Researcher: A phenylalanine in one of the target's loops lies against the binder's middle helix, near a leucine and valine on a target helix. The target is Staphylococcus FAD synthase, possibly just one domain: MKVIEVTHPIQSKQYITEDVAMAFGFFDGMHKGHDKVFDILNEIAEARSLKKAVMTFDPHPSVVLNPKRKRTTYLTPLSDKIEKISQHDIDYCIVVNFSSRFANVSVEDFVENYIIKNNVKEVIAGFDFTFGKFGKGNMTVLQEYDAFNTTIVSKQEIENEKISTTSIRQDLINGELQKRMML

The starting design is a 69-residue, three-helix minibinder: MSIADQKRQNFLELLKEARENGTDPKDVVFLFQFALTLKWNRHGDEVFTKEEFEELIEFVEKKLEELEQ

Predicted structure:
């Protein structure tokens, strides 16, 4: 797996030059629901003979919503997230530094510079994927573009995957911690 | 204290930290507004009522306007 670390603005040498199917997500906690996103990515990439790519973000922007004492307690180490992504037979992993400058990128500029210029032909993400200035970008917006196909992984599909018996206890613990961080 | 009141307090604390660190406080607003919208998109009214979310967004936007003066 080739790891590409990006600090906005993305540089011309950092673009993927092959046609890819790309999954987008923050992938916080790397729970079983994320395996559904990767399964769909793999199915689409195989059907279309595309390389497989993932775009993720670090640090997770939601940590700023919590009191200072809680902001570092629930961070997934980036190296652990990259290792878990690599276990899904991924060709490219783009890690975007989630800075204020990146948070201020327009919806249109995100699509042009982070999707289209990376040769993305298939976009796969969860229902809640959020991008662009003020968080105005969502999966419905992406469906309006003709340059690529968009596949939304529904909340129900993610929740059904989380009830897998092989990791139910760990997912329940992670979900409980996530709820506490939201309060 | 409501969840919305807690997030307003956390936002104001983050602005204070930015001033102490020499960070542009407008950068705090951009990050906080993005993160708040992401939380709403993920959880909806499981965490905030729609009214609480809108009030939080308005509070953050008003702070941005003050910083741009």
């Amino acid at each position: 797996m080739k790891v590409i670390e990006v600090t906005h603005p993305i540089q011309s040498k950092q673009y993927i030059t092959e046609d890819v199917a790309m999954a987008f997500g923050f992938f916080d906690g790397m729970h079983k629901g994320h395996d559904k996103v990767f399964d769909i990515l793999n199915e689409i990439a195989e059907a279309r003979s595309l390389k497989k790519a993932v775009m993720t973000f670090d640090p997770h922007p939601s940590v700023v919503l919590n009191p200072k004492r809680k902001r570092t307690t629930y961070l997934t180490p980036l190296s652990d997230k990259i290792e878990k992504i690599s276990q899904h037979d991924i060709d490219y992993c783009i890690v975007v530094n989630f800075s204020s400058r990146f948070a201020n990128v327009s919806v249109e500029d995100f699509v042009e510079n982070y999707i289209i210029k990376n040769n993305v032909k298939e976009v796969i993400a969860g229902f809640d994927f959020t991008f662009g200035k003020f968080g105005k970008g969502n999966m419905t917006v992406l469906q309006e573009y003709d340059a690529f196909n968009t596949t939304i992984v529904s909340k129900q599909e993610i929740e059904n995957e989380k009830i897998s018996t092989t990791s139910i206890r760990q997912d329940l613990i992670n979900g409980e911690l996530q709820k506490r961080m939201m309060l | 204290m409501s969840i919305a009141d807690q997030k307003r307090q956390n936002f104001l604390e983050l602005l204070k930290e930015a001033r102490e660190n020499g960070t542009d406080p407008k950068d705090v607003v951009f990050l906080f507004q993005f993160a708040l919208t992401l939380k709403w998109n993920r959880h909806g009214d499981e965490v905030f009522t729609k009214e609480e979310f809108e009030e939080l967004i308005e509070f953050v936007e008003k702070k941005l306007e003050e910083l741009e003066q």

Modeller: All structures and binding effects here are a prediction model's presumably reasonable guesses, not measurements.

Researcher: Take F30W+K39Q+R42Y. In the binder's middle helix, F30 touches target N104 and F134, K39 touches target L65 and M182, and R42 forms salt bridges with target D28 and D128.

Modeller: This mutant ranks lower than the start. W30 keeps only N104, Q39 grazes L65, and Y42 rests on D128 without salt bridges. Losing that charge pairing may contribute.

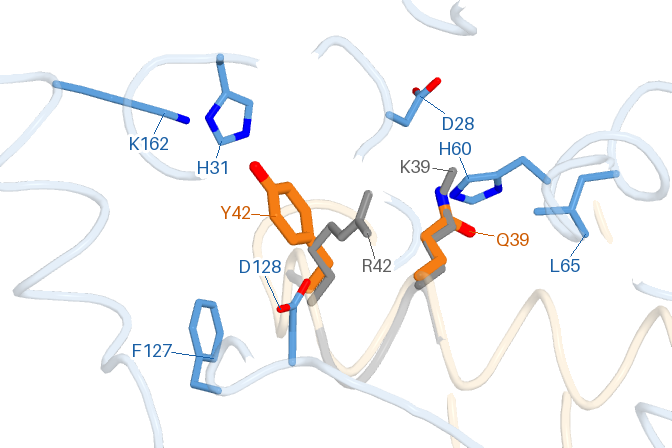
R42Y and K39Q near target D28, L65 and D128, with old side chains gray, new ones orange and target residues blue. The close-ups each come from a single predicted structure, whose polar contacts are dashed; a bond that most other predictions lack is treated as absent in the text.

Researcher: What about F30L+R42Y, at two of the same positions?

Modeller: It is predicted to bind far more weakly. The binder shifts, putting L30 against target S100 and N104 and Y42 against target F26, while binder K7 leaves target L65. Neither mutation can be blamed alone.

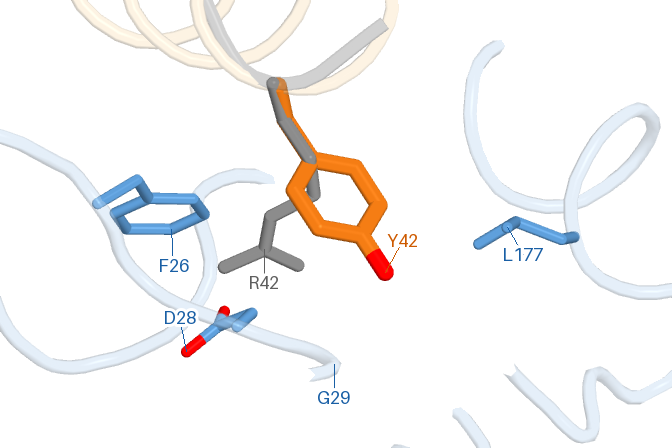
R42Y near target F26 and D28, with the earlier binder superimposed.

Researcher: And Q33D+R42A? Middle-helix Q33 lies against target F134.

Modeller: It comes out far behind in the prediction, with no reliable placement. Plausibly, removing a positive charge and adding a negative one suits this aspartate-bearing site poorly.

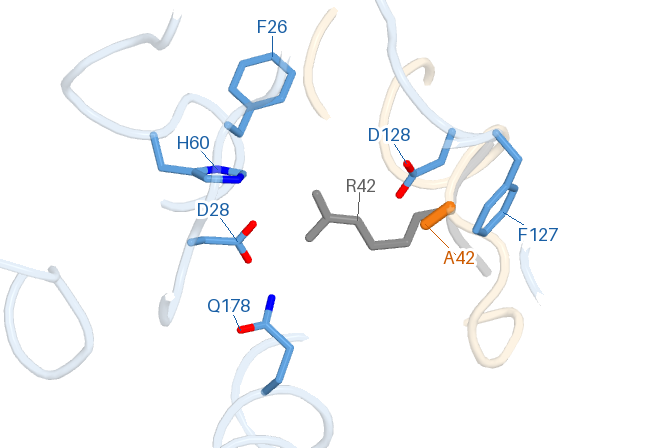
R42A laid onto the starting pose, near target D28 and D128.

Researcher: How does I3V+L38R fare? I3, in the first helix, touches target L183; middle-helix L38 touches target F26 and T130.

Modeller: It ranks much lower. V3 hardly reaches L183. R38 keeps both neighbours and gains a salt bridge to target D28, but perhaps that cannot repay putting a charge beside F26.

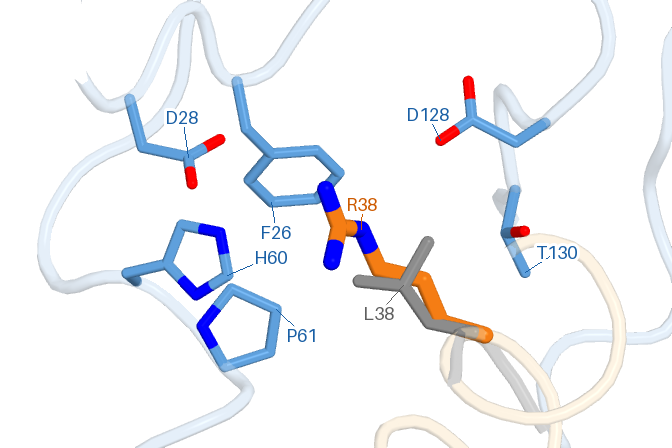
L38R among target F26, D28 and T130.

Researcher: Consider K7Q+R42Y. First-helix K7 rests on target L65 and hydrogen-bonds to its backbone and to target N66.

Modeller: The pair is predicted to be deleterious, so the start remains the current lead. Q7 keeps only L65. Y42 gains hydrogen bonds to target K155, E159 and K162, which apparently do not offset losing the salt bridges and binder T37's bond to target F134.

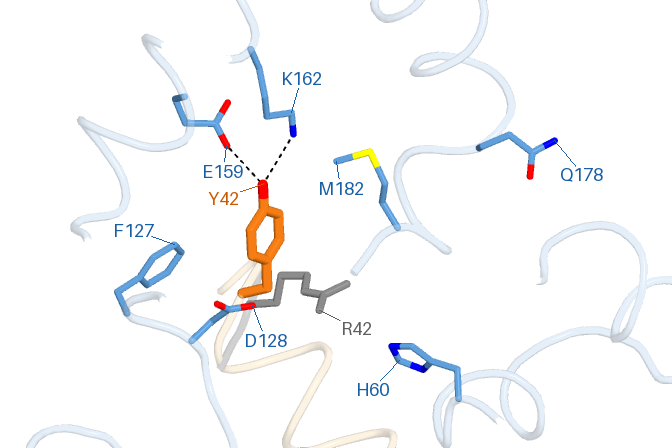
R42Y near target D128, E159 and K162.

Researcher: What of K7L+K39H+V47Y? Both lysines touch target L65, and V47, in a binder loop, touches target M182.

Modeller: This is predicted to bind more tightly and becomes the current lead. L7 and H39 both lie against L65, while Y47 has no lasting contact. Less charge around that hydrophobic leucine may help, though no mutation is isolated.

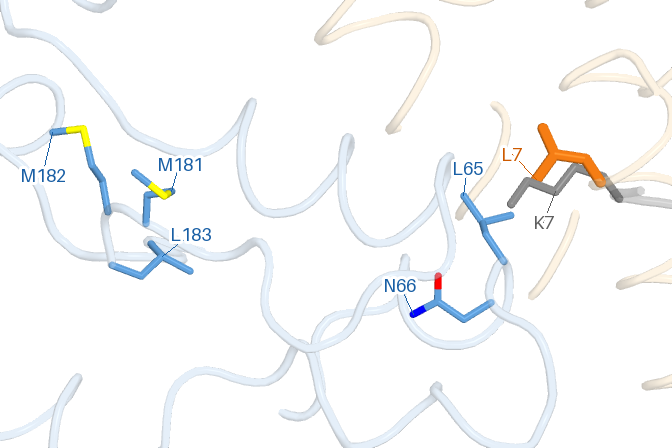
K7L beside target L65 and N66.

Researcher: Then Q33M+H43D? Q33 touches target F134, and middle-helix H43 just brushes target K155.

Modeller: It ranks below the current lead. M33 keeps F134, D43 finds no stable partner, and binder E17 loses its salt bridge to target R71. The local contacts offer little explanation.

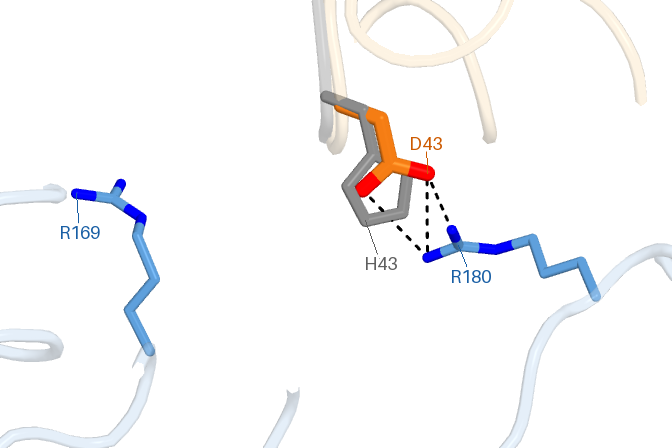
H43D with target R169 and R180.

Researcher: How about L31Y+F32I, in the middle helix? L31 touches target V64, F98 and S100; F32 covers target V64 and L65.

Modeller: Predicted binding is much weaker. Y31 reaches further, hydrogen-bonding to the target F98 backbone, but I32 loses L65 and only skims V64. Binder N10 also loses its bond to the L65 backbone. Uncovering the hydrophobic patch may outweigh the gains.

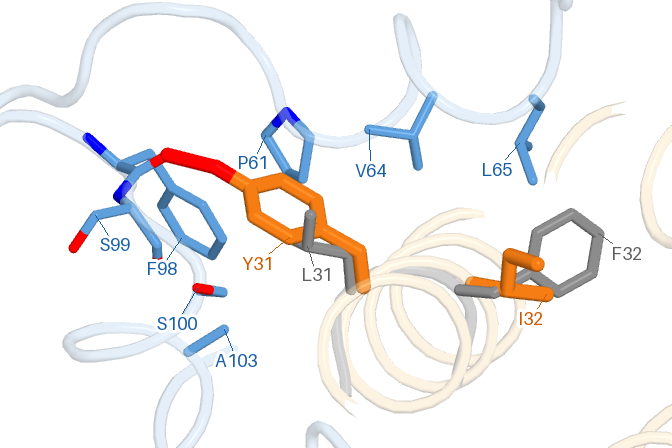
L31Y and F32I near target V64, L65 and F98.

Researcher: And L14I+F32Y+Y47H? First-helix L14 grazes target V64 and R71, F32 covers target V64 and L65, and Y47 has no regular partner.

Modeller: It comes out behind in the prediction. I14 sits more firmly on its neighbours, Y32 keeps both of its own, and H47 stays free. A hydroxyl may be unwelcome on that nonpolar patch, but the contacts do not settle it.

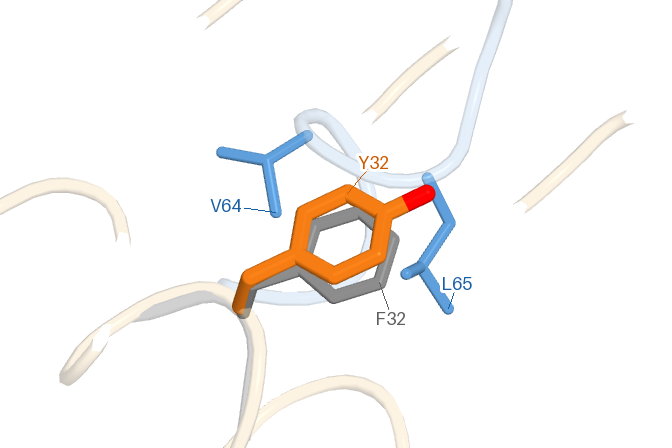
F32Y beside target V64 and L65.

Researcher: What does E13Q+A35E+L36M do? First-helix E13 has no lasting contact. In the middle helix, A35 sits against target P61 and L65, and L36 brushes L65.

Modeller: It is predicted to be strongly deleterious. The binder moves, E35 trades P61 for target S62, and neither Q13 nor M36 engages. Glutamate is probably too large and charged for alanine's niche.

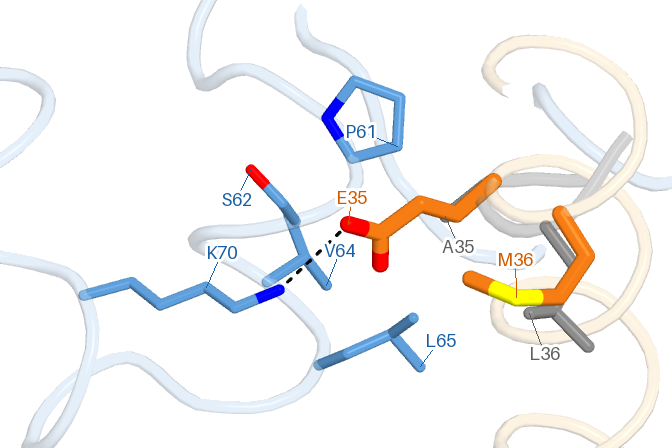
A35E and L36M near target P61, S62 and L65.

Researcher: Take R42F+E46P. R42 still pairs with target D28 and D128, while binder loop residue E46 now has no steady partner.

Modeller: It ranks far lower, and its placement is uncertain. Phenylalanine cannot hydrogen-bond to the aspartates, and proline may strain the loop; either could matter.

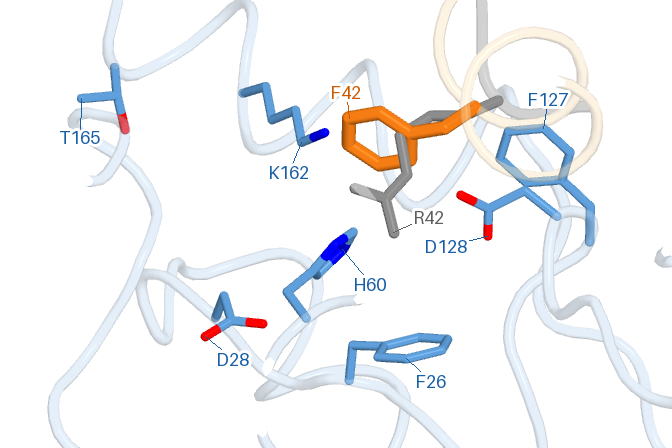
R42F with target F26, D28 and D128.

Researcher: And Q33G+R42H, changing the residues facing target F134 and those aspartates?

Modeller: This comes out ahead in the prediction and is the new current lead. H42 hydrogen-bonds to target D128, so the salt bridges appear dispensable. G33 scarcely meets F134, but binder V29 now reaches it, perhaps because glycine leaves room.

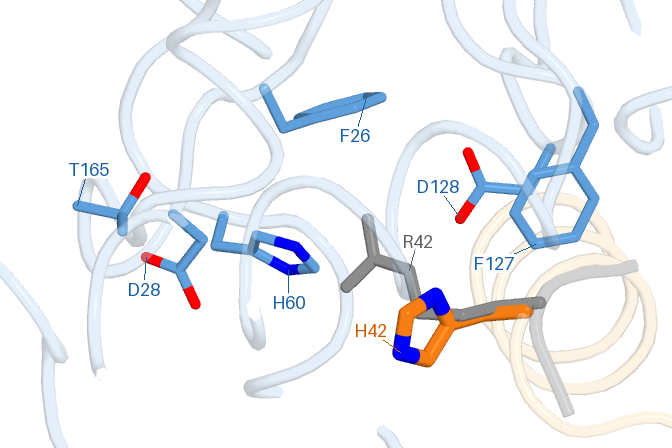
R42H near target D28 and D128.

Researcher: What about T37R+N41D, in the middle helix? T37 bonds to the target F134 backbone and touches target G135. N41 bonds to target T130 and touches target D128.

Modeller: It is predicted to bind far more weakly. R37 touches F134 and G135 but loses the backbone bond. D41 keeps T130 and leaves D128, possibly through repulsion between the acids.

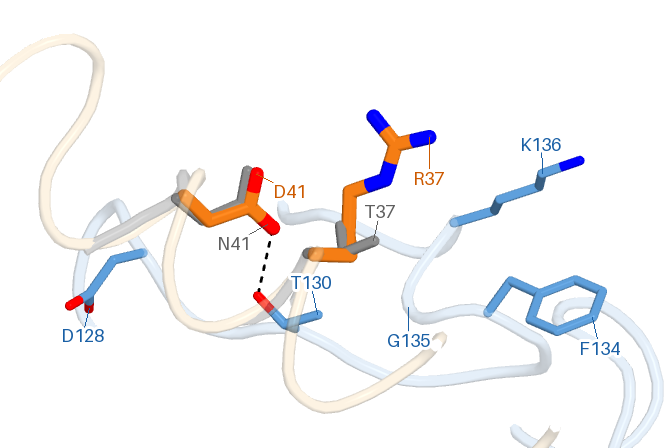
T37R and N41D near target D128, T130 and F134.

Researcher: How does N10D+L38V compare? First-helix N10 bonds to the target L65 backbone and touches target P67; L38 meets target F26, P61 and T130.

Modeller: It falls far behind in the prediction, with the binder displaced. D10 loses its contacts and V38 keeps only T130. Aspartate lacks asparagine's hydrogen-bond donor, and valine is probably too short to reach F26.

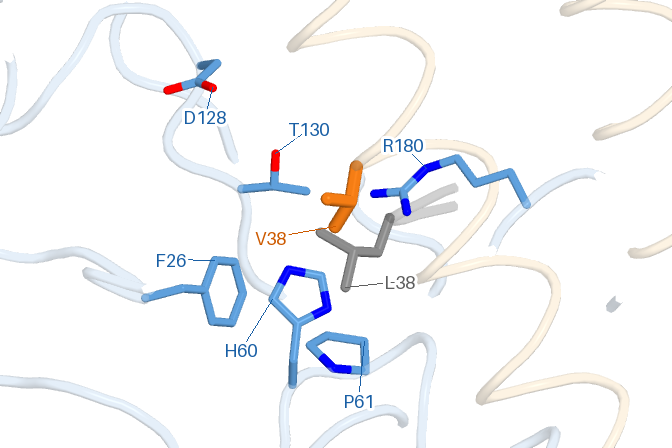
L38V near target F26, P61 and T130.

Researcher: And F30L+L31I? F30 now touches target N104, and L31 touches target F98 and S100.

Modeller: It ranks higher and becomes the current lead. L30 adds target K133, while I31 keeps S100 and trades F98 for target V64, perhaps fitting that hydrophobic patch better. F30L also appeared in a much lower-ranked mutant, so its value may depend on context.

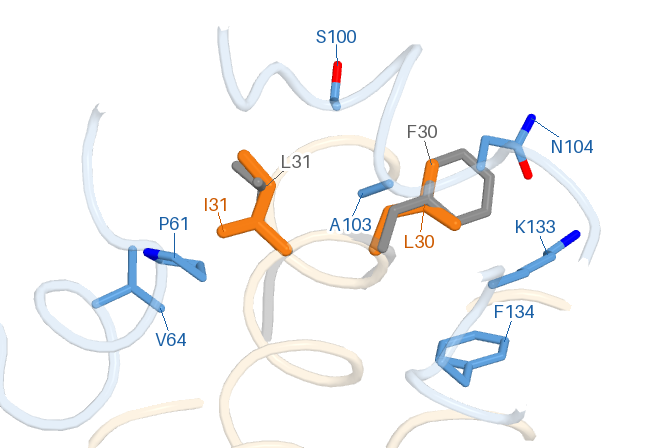
F30L and L31I near target V64, S100, N104 and K133.

Researcher: Which design is best overall?

Modeller: That one, carrying K7L+F30L+L31I+Q33G+K39H+R42H+V47Y. It ranks far above the start, with a confidently predicted interface: MSIADQLRQNFLELLKEARENGTDPKDVVLIFGFALTLHWNHHGDEYFTKEEFEELIEFVEKKLEELEQ

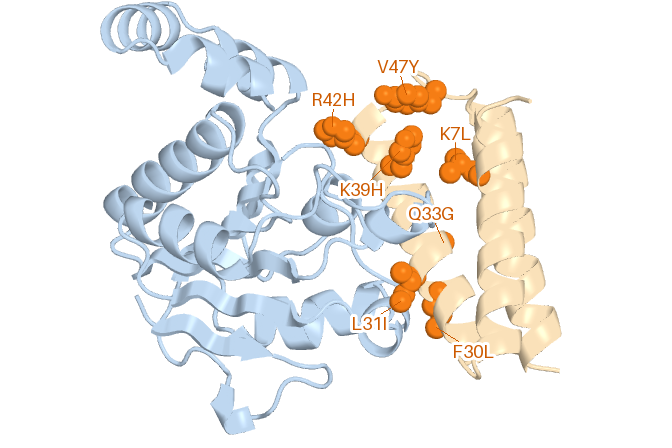
The final complex, with the target pale blue, the binder pale orange and changed side chains as orange spheres.

Researcher: So what does this target want?

Modeller: The predictions favor a largely nonpolar cover over target P61, V64 and L65, from binder L7, I31, F32 and a small A35, with H39 alongside. Binder F34, never varied, nests among target F26, F98 and F131, and L38 supplies a suitably long hydrophobic neighbour for F26. Target F134 rests against binder V29 and L64.

They also favor neutral hydrogen-bonding side chains: binder N10 and T37 to the target backbone at L65 and F134, N41 to target T130, and H42 to target D128. Avoid acids at binder positions 10, 35 and 41, arginine at 37 or 38, valine at 38, and tyrosine or phenylalanine at 42. Since the mutations all come in groups, these preferences remain inferences.